# Reshaping a minibinder against a Halomonas protein

The target is a putative pterin-4-alpha-carbinolamine dehydratase from Halomonas.

Target sequence: MADHETSPSQAAEPMTLEACMKEAEALPEWQIIDRDGIMKLTRRFTFSDFAQALAFTQRVGDLAEQANHHPKITTQWGEARVTWWSHDKGGLCHDDFTLAARTDEVAK

Starting binder: QKEKFIFIAKMPKEKRKLKDEFEKLGFKLVFQPKTDRVAVIIPNAKDIEEAKELFKIFLEIVENN

In silico complex, binder last:
Amino acid sequence: MADHETSPSQAAEPMTLEACMKEAEALPEWQIIDRDGIMKLTRRFTFSDFAQALAFTQRVGDLAEQANHHPKITTQWGEARVTWWSHDKGGLCHDDFTLAARTDEVAK
Amino acid sequence: QKEKFIFIAKMPKEKRKLKDEFEKLGFKLVFQPKTDRVAVIIPNAKDIEEAKELFKIFLEIVENN
């Protein structure tokens, strides 16, 4: 659809910075970053060893599969970093903040 | 190719006069209308650890002024 295709279902845009600021209030441990114009939500988690970091990574992976929405996860000895954003929209959407909160829950 | 770290802080209306001073220090501030919230954008930090240190400095300046 050409000129007036502002269809919310097709042309849905990522959240504005203002909206992200509002949602981020509930997630004080998470950081909003902008990488090449794409806003993302990221948090570093620490563990006593690699096995615990990997187990946490698996729990986040299971969460992502259930939600059909997937983060970037970087796992190394004693640490995992989880980064949420909506690839198809090029930024952050409400689901990213919801899943960030769920990520905090599975980190326990 | 460039990464910017964005933090959310409260900055009371009476302290918003500090915006120009913060921008001289390398911060960029974007205020949310109708609230005390501000997005603190740190474009020159090499990583998140440095960005967090700069954000702590931001918070101290706001608190002490």

All structures and outcomes here come from prediction, and none from measurement.

## Trial 1

Next to the starting binder, the variant with A to S at position 39 is predicted to bind worse. A39, on the binder's third strand, rests against the target's helical residues L17 and M21. The serine variant cannot be placed reliably, perhaps because a hydroxyl is costly to bury in such greasy surroundings. We keep alanine.

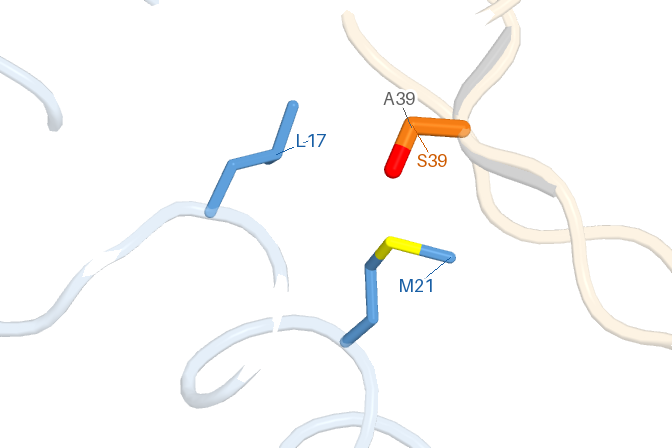
A to S at position 39 near target L17 and M21, laid onto the earlier pose, with the old side chain gray, the new one orange and target residues blue. These views use one predicted model apiece and draw its polar contacts as dashes; the text goes by what most predictions agree on, which may be fewer bonds.

## Trial 2

Changing Q to H at position 1 and F to L at position 5 is predicted to hurt binding. In the parent sequence, Q1 only grazes target D36, while F5 on the first strand lies against target I33. The variant has no dependable pose, so I cannot tell which change is responsible. Both are dropped.

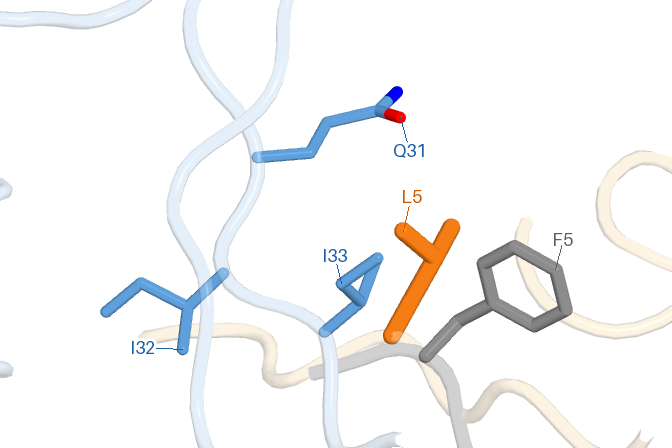
F to L at position 5, with target Q31, I32 and I33.

## Trial 3

My expectation from the models is that R to L at position 37 strengthens binding. The third-strand arginine forms a salt bridge with target E25. Leucine gives that up but still touches E25 and now covers target M21, while binder P33 loosens from target E18. Covering the methionine is probably worth more than an exposed charge pair. L37 joins the parent sequence.

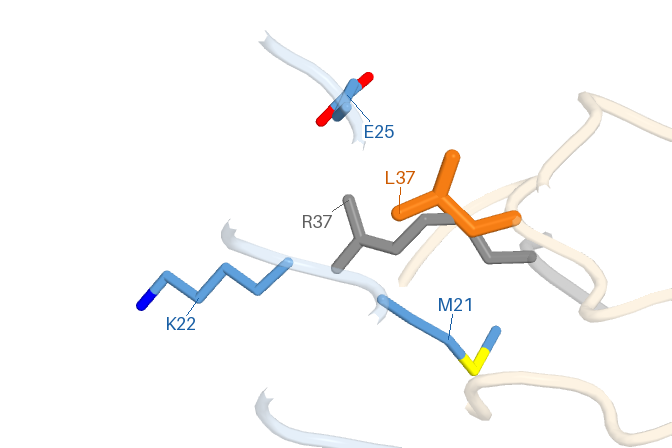
R to L at position 37, with target M21, K22 and E25.

## Trial 4

Against the parent sequence, the variant with I to W at position 6 is predicted to bind far worse. I6 hydrogen-bonds backbone to backbone with target I32, and its side chain fits against both I32 and target L17. With tryptophan, no trustworthy complex emerges. I suspect the indole is too bulky to let the strands pair, and I6 stays.

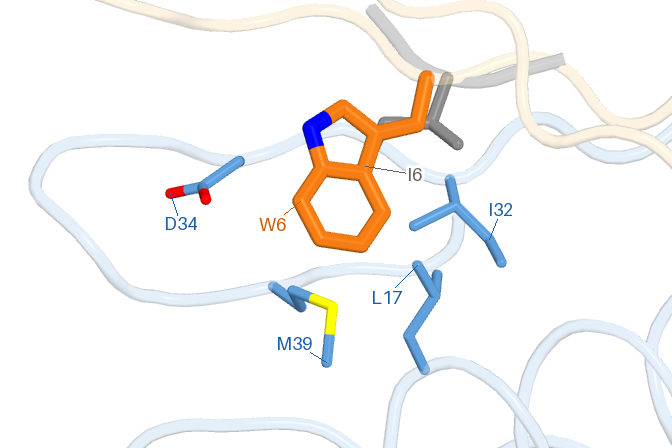
I to W at position 6, with target L17, I32, D34 and M39.

## Trial 5

The change from I to P at position 8 is predicted to be about neutral for binding. Proline preserves this first-strand contact with target M21. Elsewhere, binder I6 gains a backbone hydrogen bond to target Q31, and binder L37 slips off target E25. These shifts may cancel, and the parent sequence keeps isoleucine.

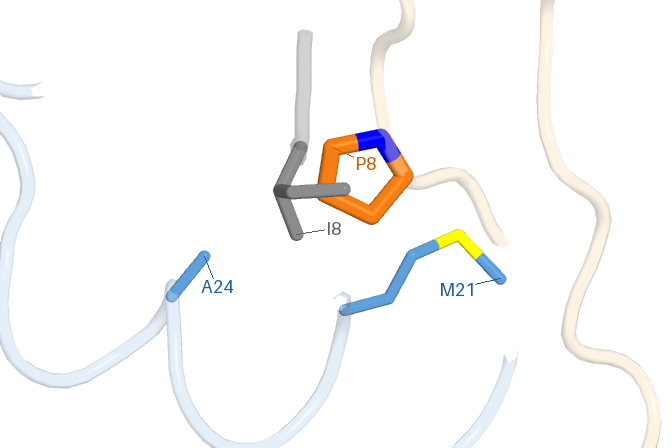
I to P at position 8, with target M21 and A24.

## Trial 6

I expect from the models that V to E at position 38, with E to Q at position 49, greatly weakens binding. Binder V38 only brushes target M21, as E49 does target R44, yet the variant finds no convincing pose. Such marginal contacts do not explain it, though glutamate may unsettle the binder's third strand. Neither change is kept.

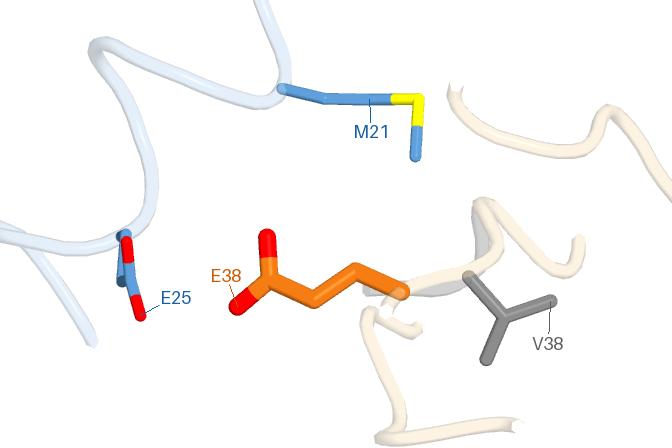
V to E at position 38, laid onto the earlier pose, with target M21 and E25.

## Trial 7

Compared with the parent sequence, the variant with K to N at position 2 and K to E at position 34 is predicted to bind better. Binder residue 2 skims target D34, R35 and D36 before and after, and binder residue 34, also in a loop, makes no lasting contact either way. The contacts offer no explanation, but both changes go forward.

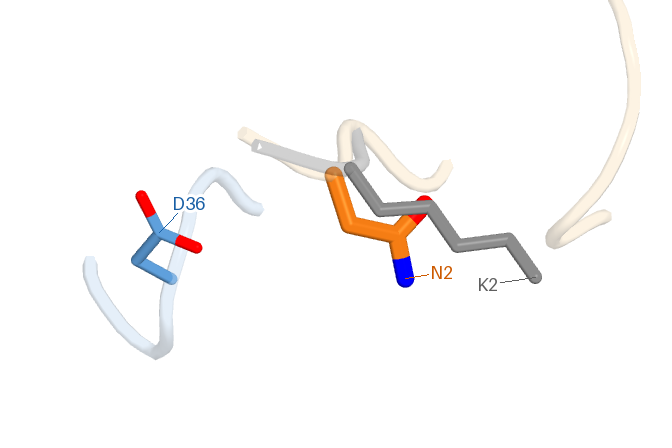
K to N at position 2, with target D36.

## Trial 8

Changing K to I at position 4 and Q to Y at position 32 is predicted to hurt binding badly. K4 pairs its backbone with target D34. The binder's loop residue Q32 lies against target E18 and M21 and hydrogen-bonds to the E18 backbone. The variant's placement is uncertain, and disturbing either anchor could account for that. Both changes are discarded.

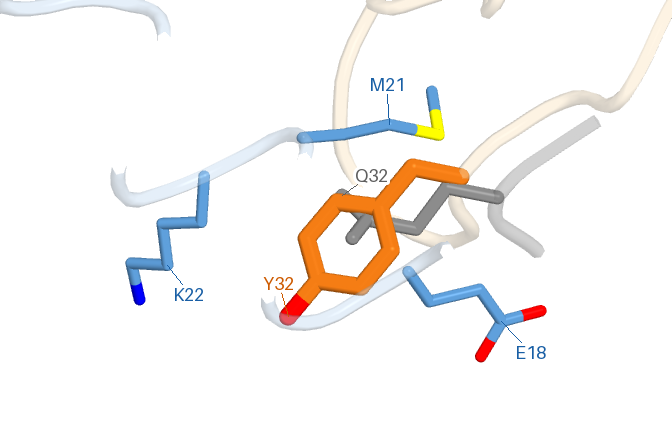
Q to Y at position 32, with target E18, M21 and K22.

## Trial 9

My reading of the prediction is that P to E at position 33, with L to V at position 37, weakens binding. The loop proline only grazes target E18, and its replacement brings a negative charge close to that glutamate. The shorter valine hardly reaches target M21 and E25, and binder Q32 loses M21 too. Repulsion and poorer packing may both contribute, and neither change survives.

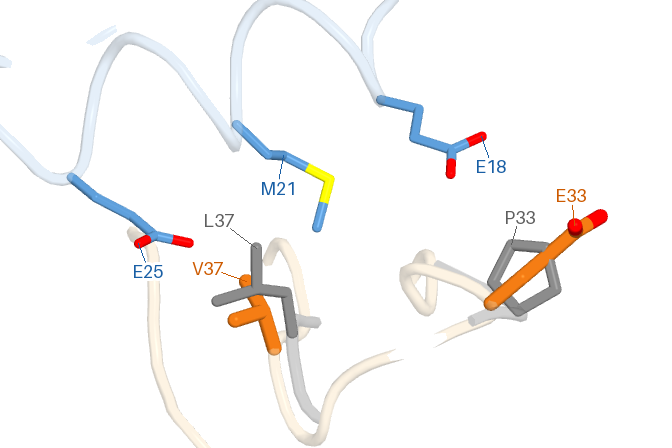
L to V at position 37 and P to E at position 33, with target E18, M21 and E25.

## Trial 10

Next to the parent sequence, the variant with L to A at position 37 and V to A at position 38 is predicted to bind worse. A37 falls short of target M21 and E25, while residue 38 stays peripheral. Binder N2 gains a backbone hydrogen bond to target D36, but binder Q32 loses its packing against target E18. Position 37 again seems to need reach, though it does not change alone. The parent sequence stands.

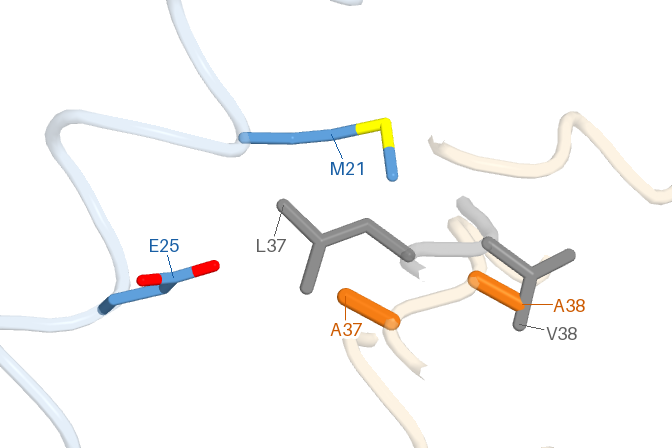
L to A at position 37 and V to A at position 38, with target M21 and E25.

## Trial 11

The change from F to P at position 7, with V to L at position 30, is predicted to hurt binding severely. Binder F7 touches target Q31 only lightly here, while V30 on the second strand sits against target L17. No reliable pose results. Proline could break the first strand, or leucine could crowd L17, and we take neither.

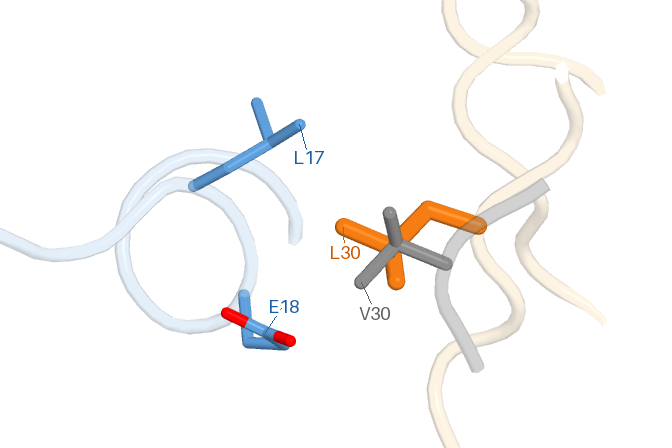
V to L at position 30, with target L17 and E18.

## Trial 12

I expect from the models that F to S at position 7, with L to F at position 37, greatly weakens binding. The variant cannot be positioned with confidence. It removes a ring near target Q31 and puts one where leucine fits against target M21 and E25. Either could be the trouble, and both are set aside.

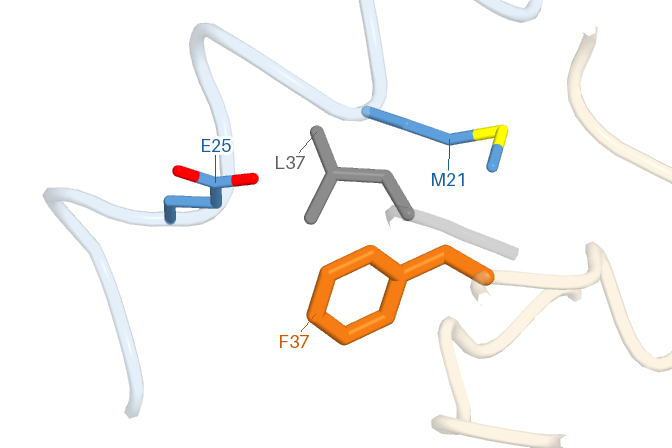
L to F at position 37, with target M21 and E25.

## Trial 13

Against the parent sequence, the variant with F to H at position 5 and Q to K at position 32 is predicted to bind better. Lysine still lies along target E18 and M21, but trades glutamine's hydrogen bond to the E18 backbone for a salt bridge with its side chain. Histidine touches target I33 more lightly than phenylalanine, and binder I48 eases off target Q31. The charge pair is the likelier benefit, though it is not tested alone. Both changes are adopted.

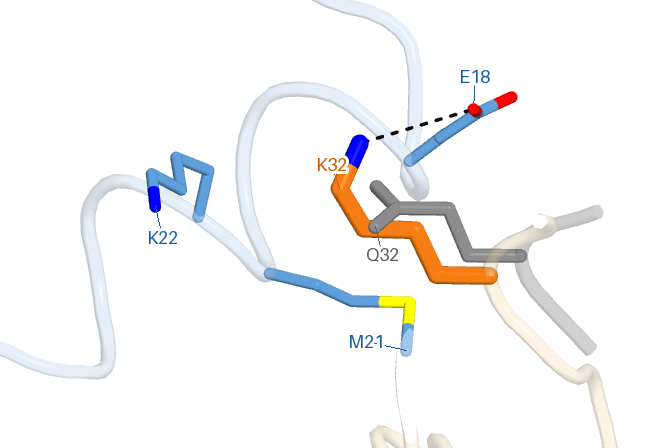
Q to K at position 32, with target E18, M21 and K22.

## Trial 14

Changing E to D at position 3 and L to R at position 37 is predicted to hurt binding badly. Aspartate preserves glutamate's contact with target I33 and salt bridge with target R35, and binder K4 settles against target D34. Arginine, however, abandons target M21 and E25 altogether. That looks the likelier cause, consistent with trial 3. We keep E3 and L37.

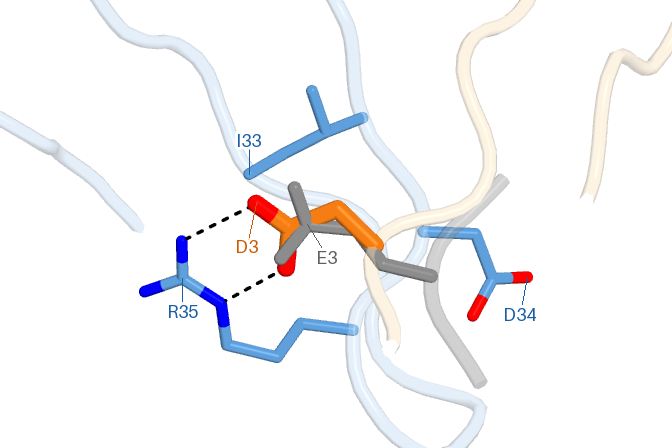
E to D at position 3, with target I33, D34 and R35.

## Trial 15

My reading of the prediction is that A to F at position 39, with I to H at position 48, greatly weakens binding. F39 meets target M21 and E25, where alanine meets L17 and M21, and H48 closes on target R81, which isoleucine only brushes. Binder I8 shifts from target M21 to A24 and P28, V30 moves from L17 to M21, and K32 loses M21. The phenyl ring seems to push the binder along the target helix. Both changes are rejected.

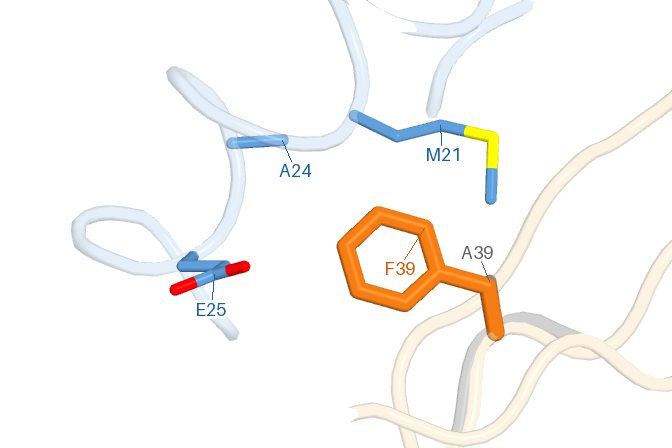
A to F at position 39, with the old binder laid onto the new pose and target M21, A24 and E25 drawn.

## Trial 16

Compared with the parent sequence, the variant with F to Y at position 7 and K to E at position 52 is predicted to bind better. Tyrosine keeps the ring against target Q31 and adds a hydrogen bond to it. On the binder's second helix, K52 only grazes Q31, whereas E52 forms salt bridges with target R44 and R81. Binder I48 also settles against Q31 and R81, and I8 reaches target A24. Both changes suit their neighbors chemically, so I cannot divide the credit. Both go forward.

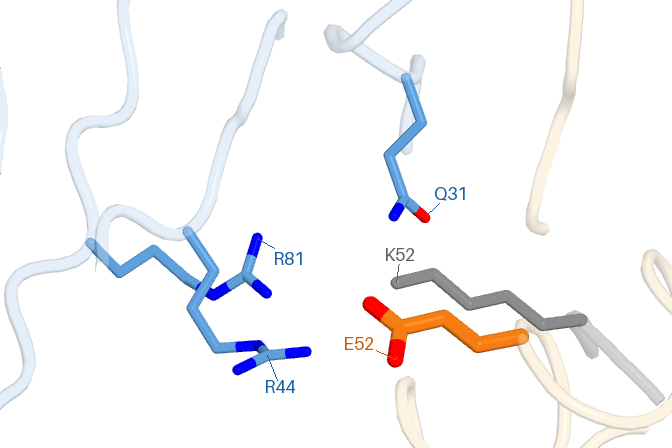
K to E at position 52, with target Q31, R44 and R81.

## Trial 17

The change from N to E at position 2, with V to Y at position 38, is predicted to hurt binding severely. In this parent, N2 pairs its backbone with target D36, a bond that E2 loses. Y38 remains at the fringe of target M21. Binder E34 now approaches the like-charged target E18, and I48 slides from target Q31 to I33. Acids near acids may contribute, and neither change is retained.

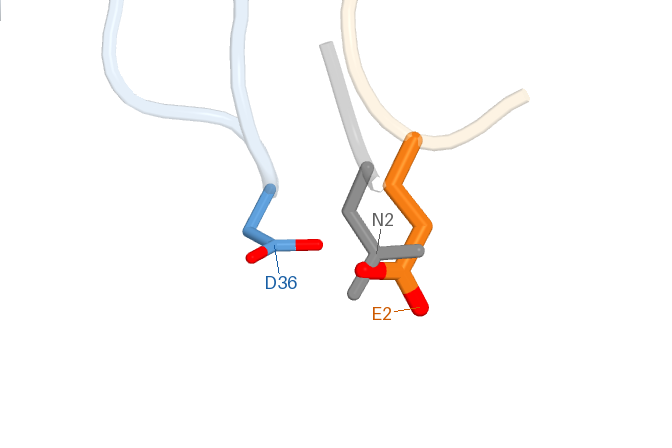
N to E at position 2, with target D36.

## Trial 18

I expect from the models that E to K at position 3 greatly weakens binding. Lysine still rests on target I33, but the salt bridge with target R35 becomes a close approach of positive charges. Binder E52 also loses its bridge to target R44. This lone change is good evidence that charge matters here, and E3 stays.

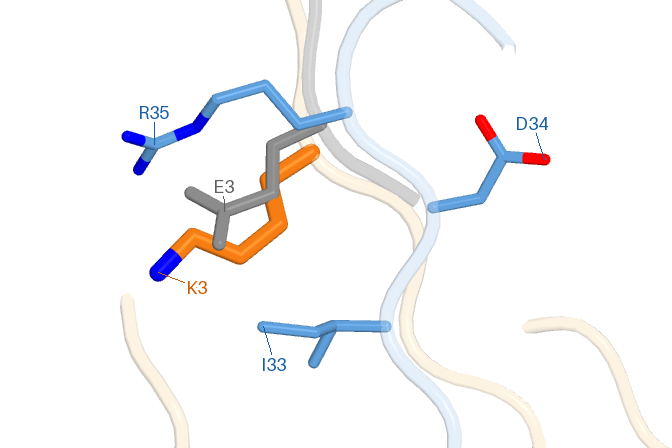
E to K at position 3, with target I33, D34 and R35.

## Trial 19

Next to the parent sequence, the variant with P to T at position 43 and F to Y at position 55 is predicted to bind better. Residue 43 is in a binder loop and residue 55 in its second helix, and neither holds a contact with the target before or after. Any benefit is presumably indirect. Both changes are kept.

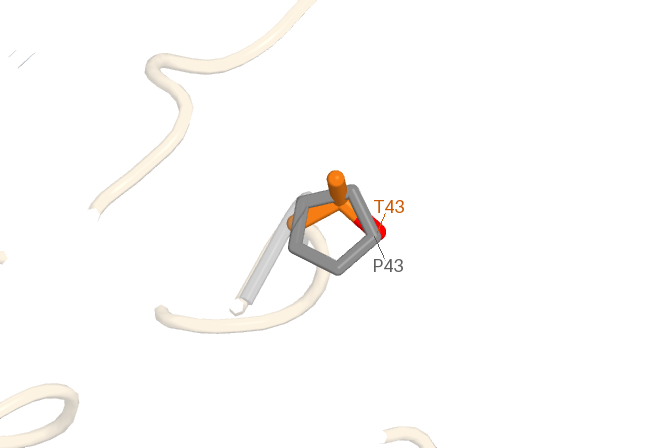
P to T at position 43, with no target residue close enough to draw.

## What the target wants from a binder

The best design combines the changes from trials 3, 7, 13, 16 and 19. It is predicted to bind far better than the starting binder, with a confidently modelled interface.

Final binder: QNEKHIYIAKMPKEKRKLKDEFEKLGFKLVFKPETDLVAVIITNAKDIEEAEELYKIFLEIVENN

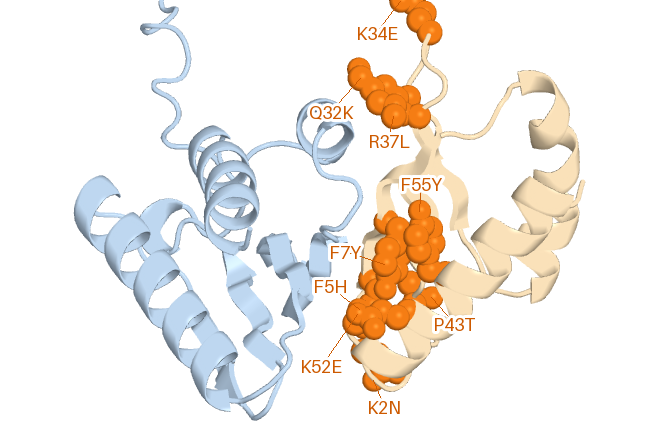
The whole final complex, with the target pale blue, the binder pale orange and side chains that differ from the start as orange spheres.

The predictions favor a binder strand that pairs with the target's strand, K4 with target D34 and I6 with target I32. Along it, H5 rests on target I33 and Y7 offers a ring and a hydrogen bond to target Q31. Nearby, the binder's helical I48 covers target Q31, I33 and R81.

Over target L17 and M21, they favor nonpolar side chains of well-matched size: isoleucine at position 6, isoleucine or proline at 8, leucine at 37 and alanine at 39. Around that patch they favor opposite charges, with binder E3 facing target R35, E52 facing R44 and R81, and K32 facing E18. Binder K10 also pairs with target E25 in the final model, though no trial tests it.

Single changes argue against tryptophan at position 6, serine at 39, arginine at 37 and lysine at 3. Less certainly, since they come from paired changes, the predictions also discourage a large ring at 39, short side chains at 37, and acids placed near target E18 or D36.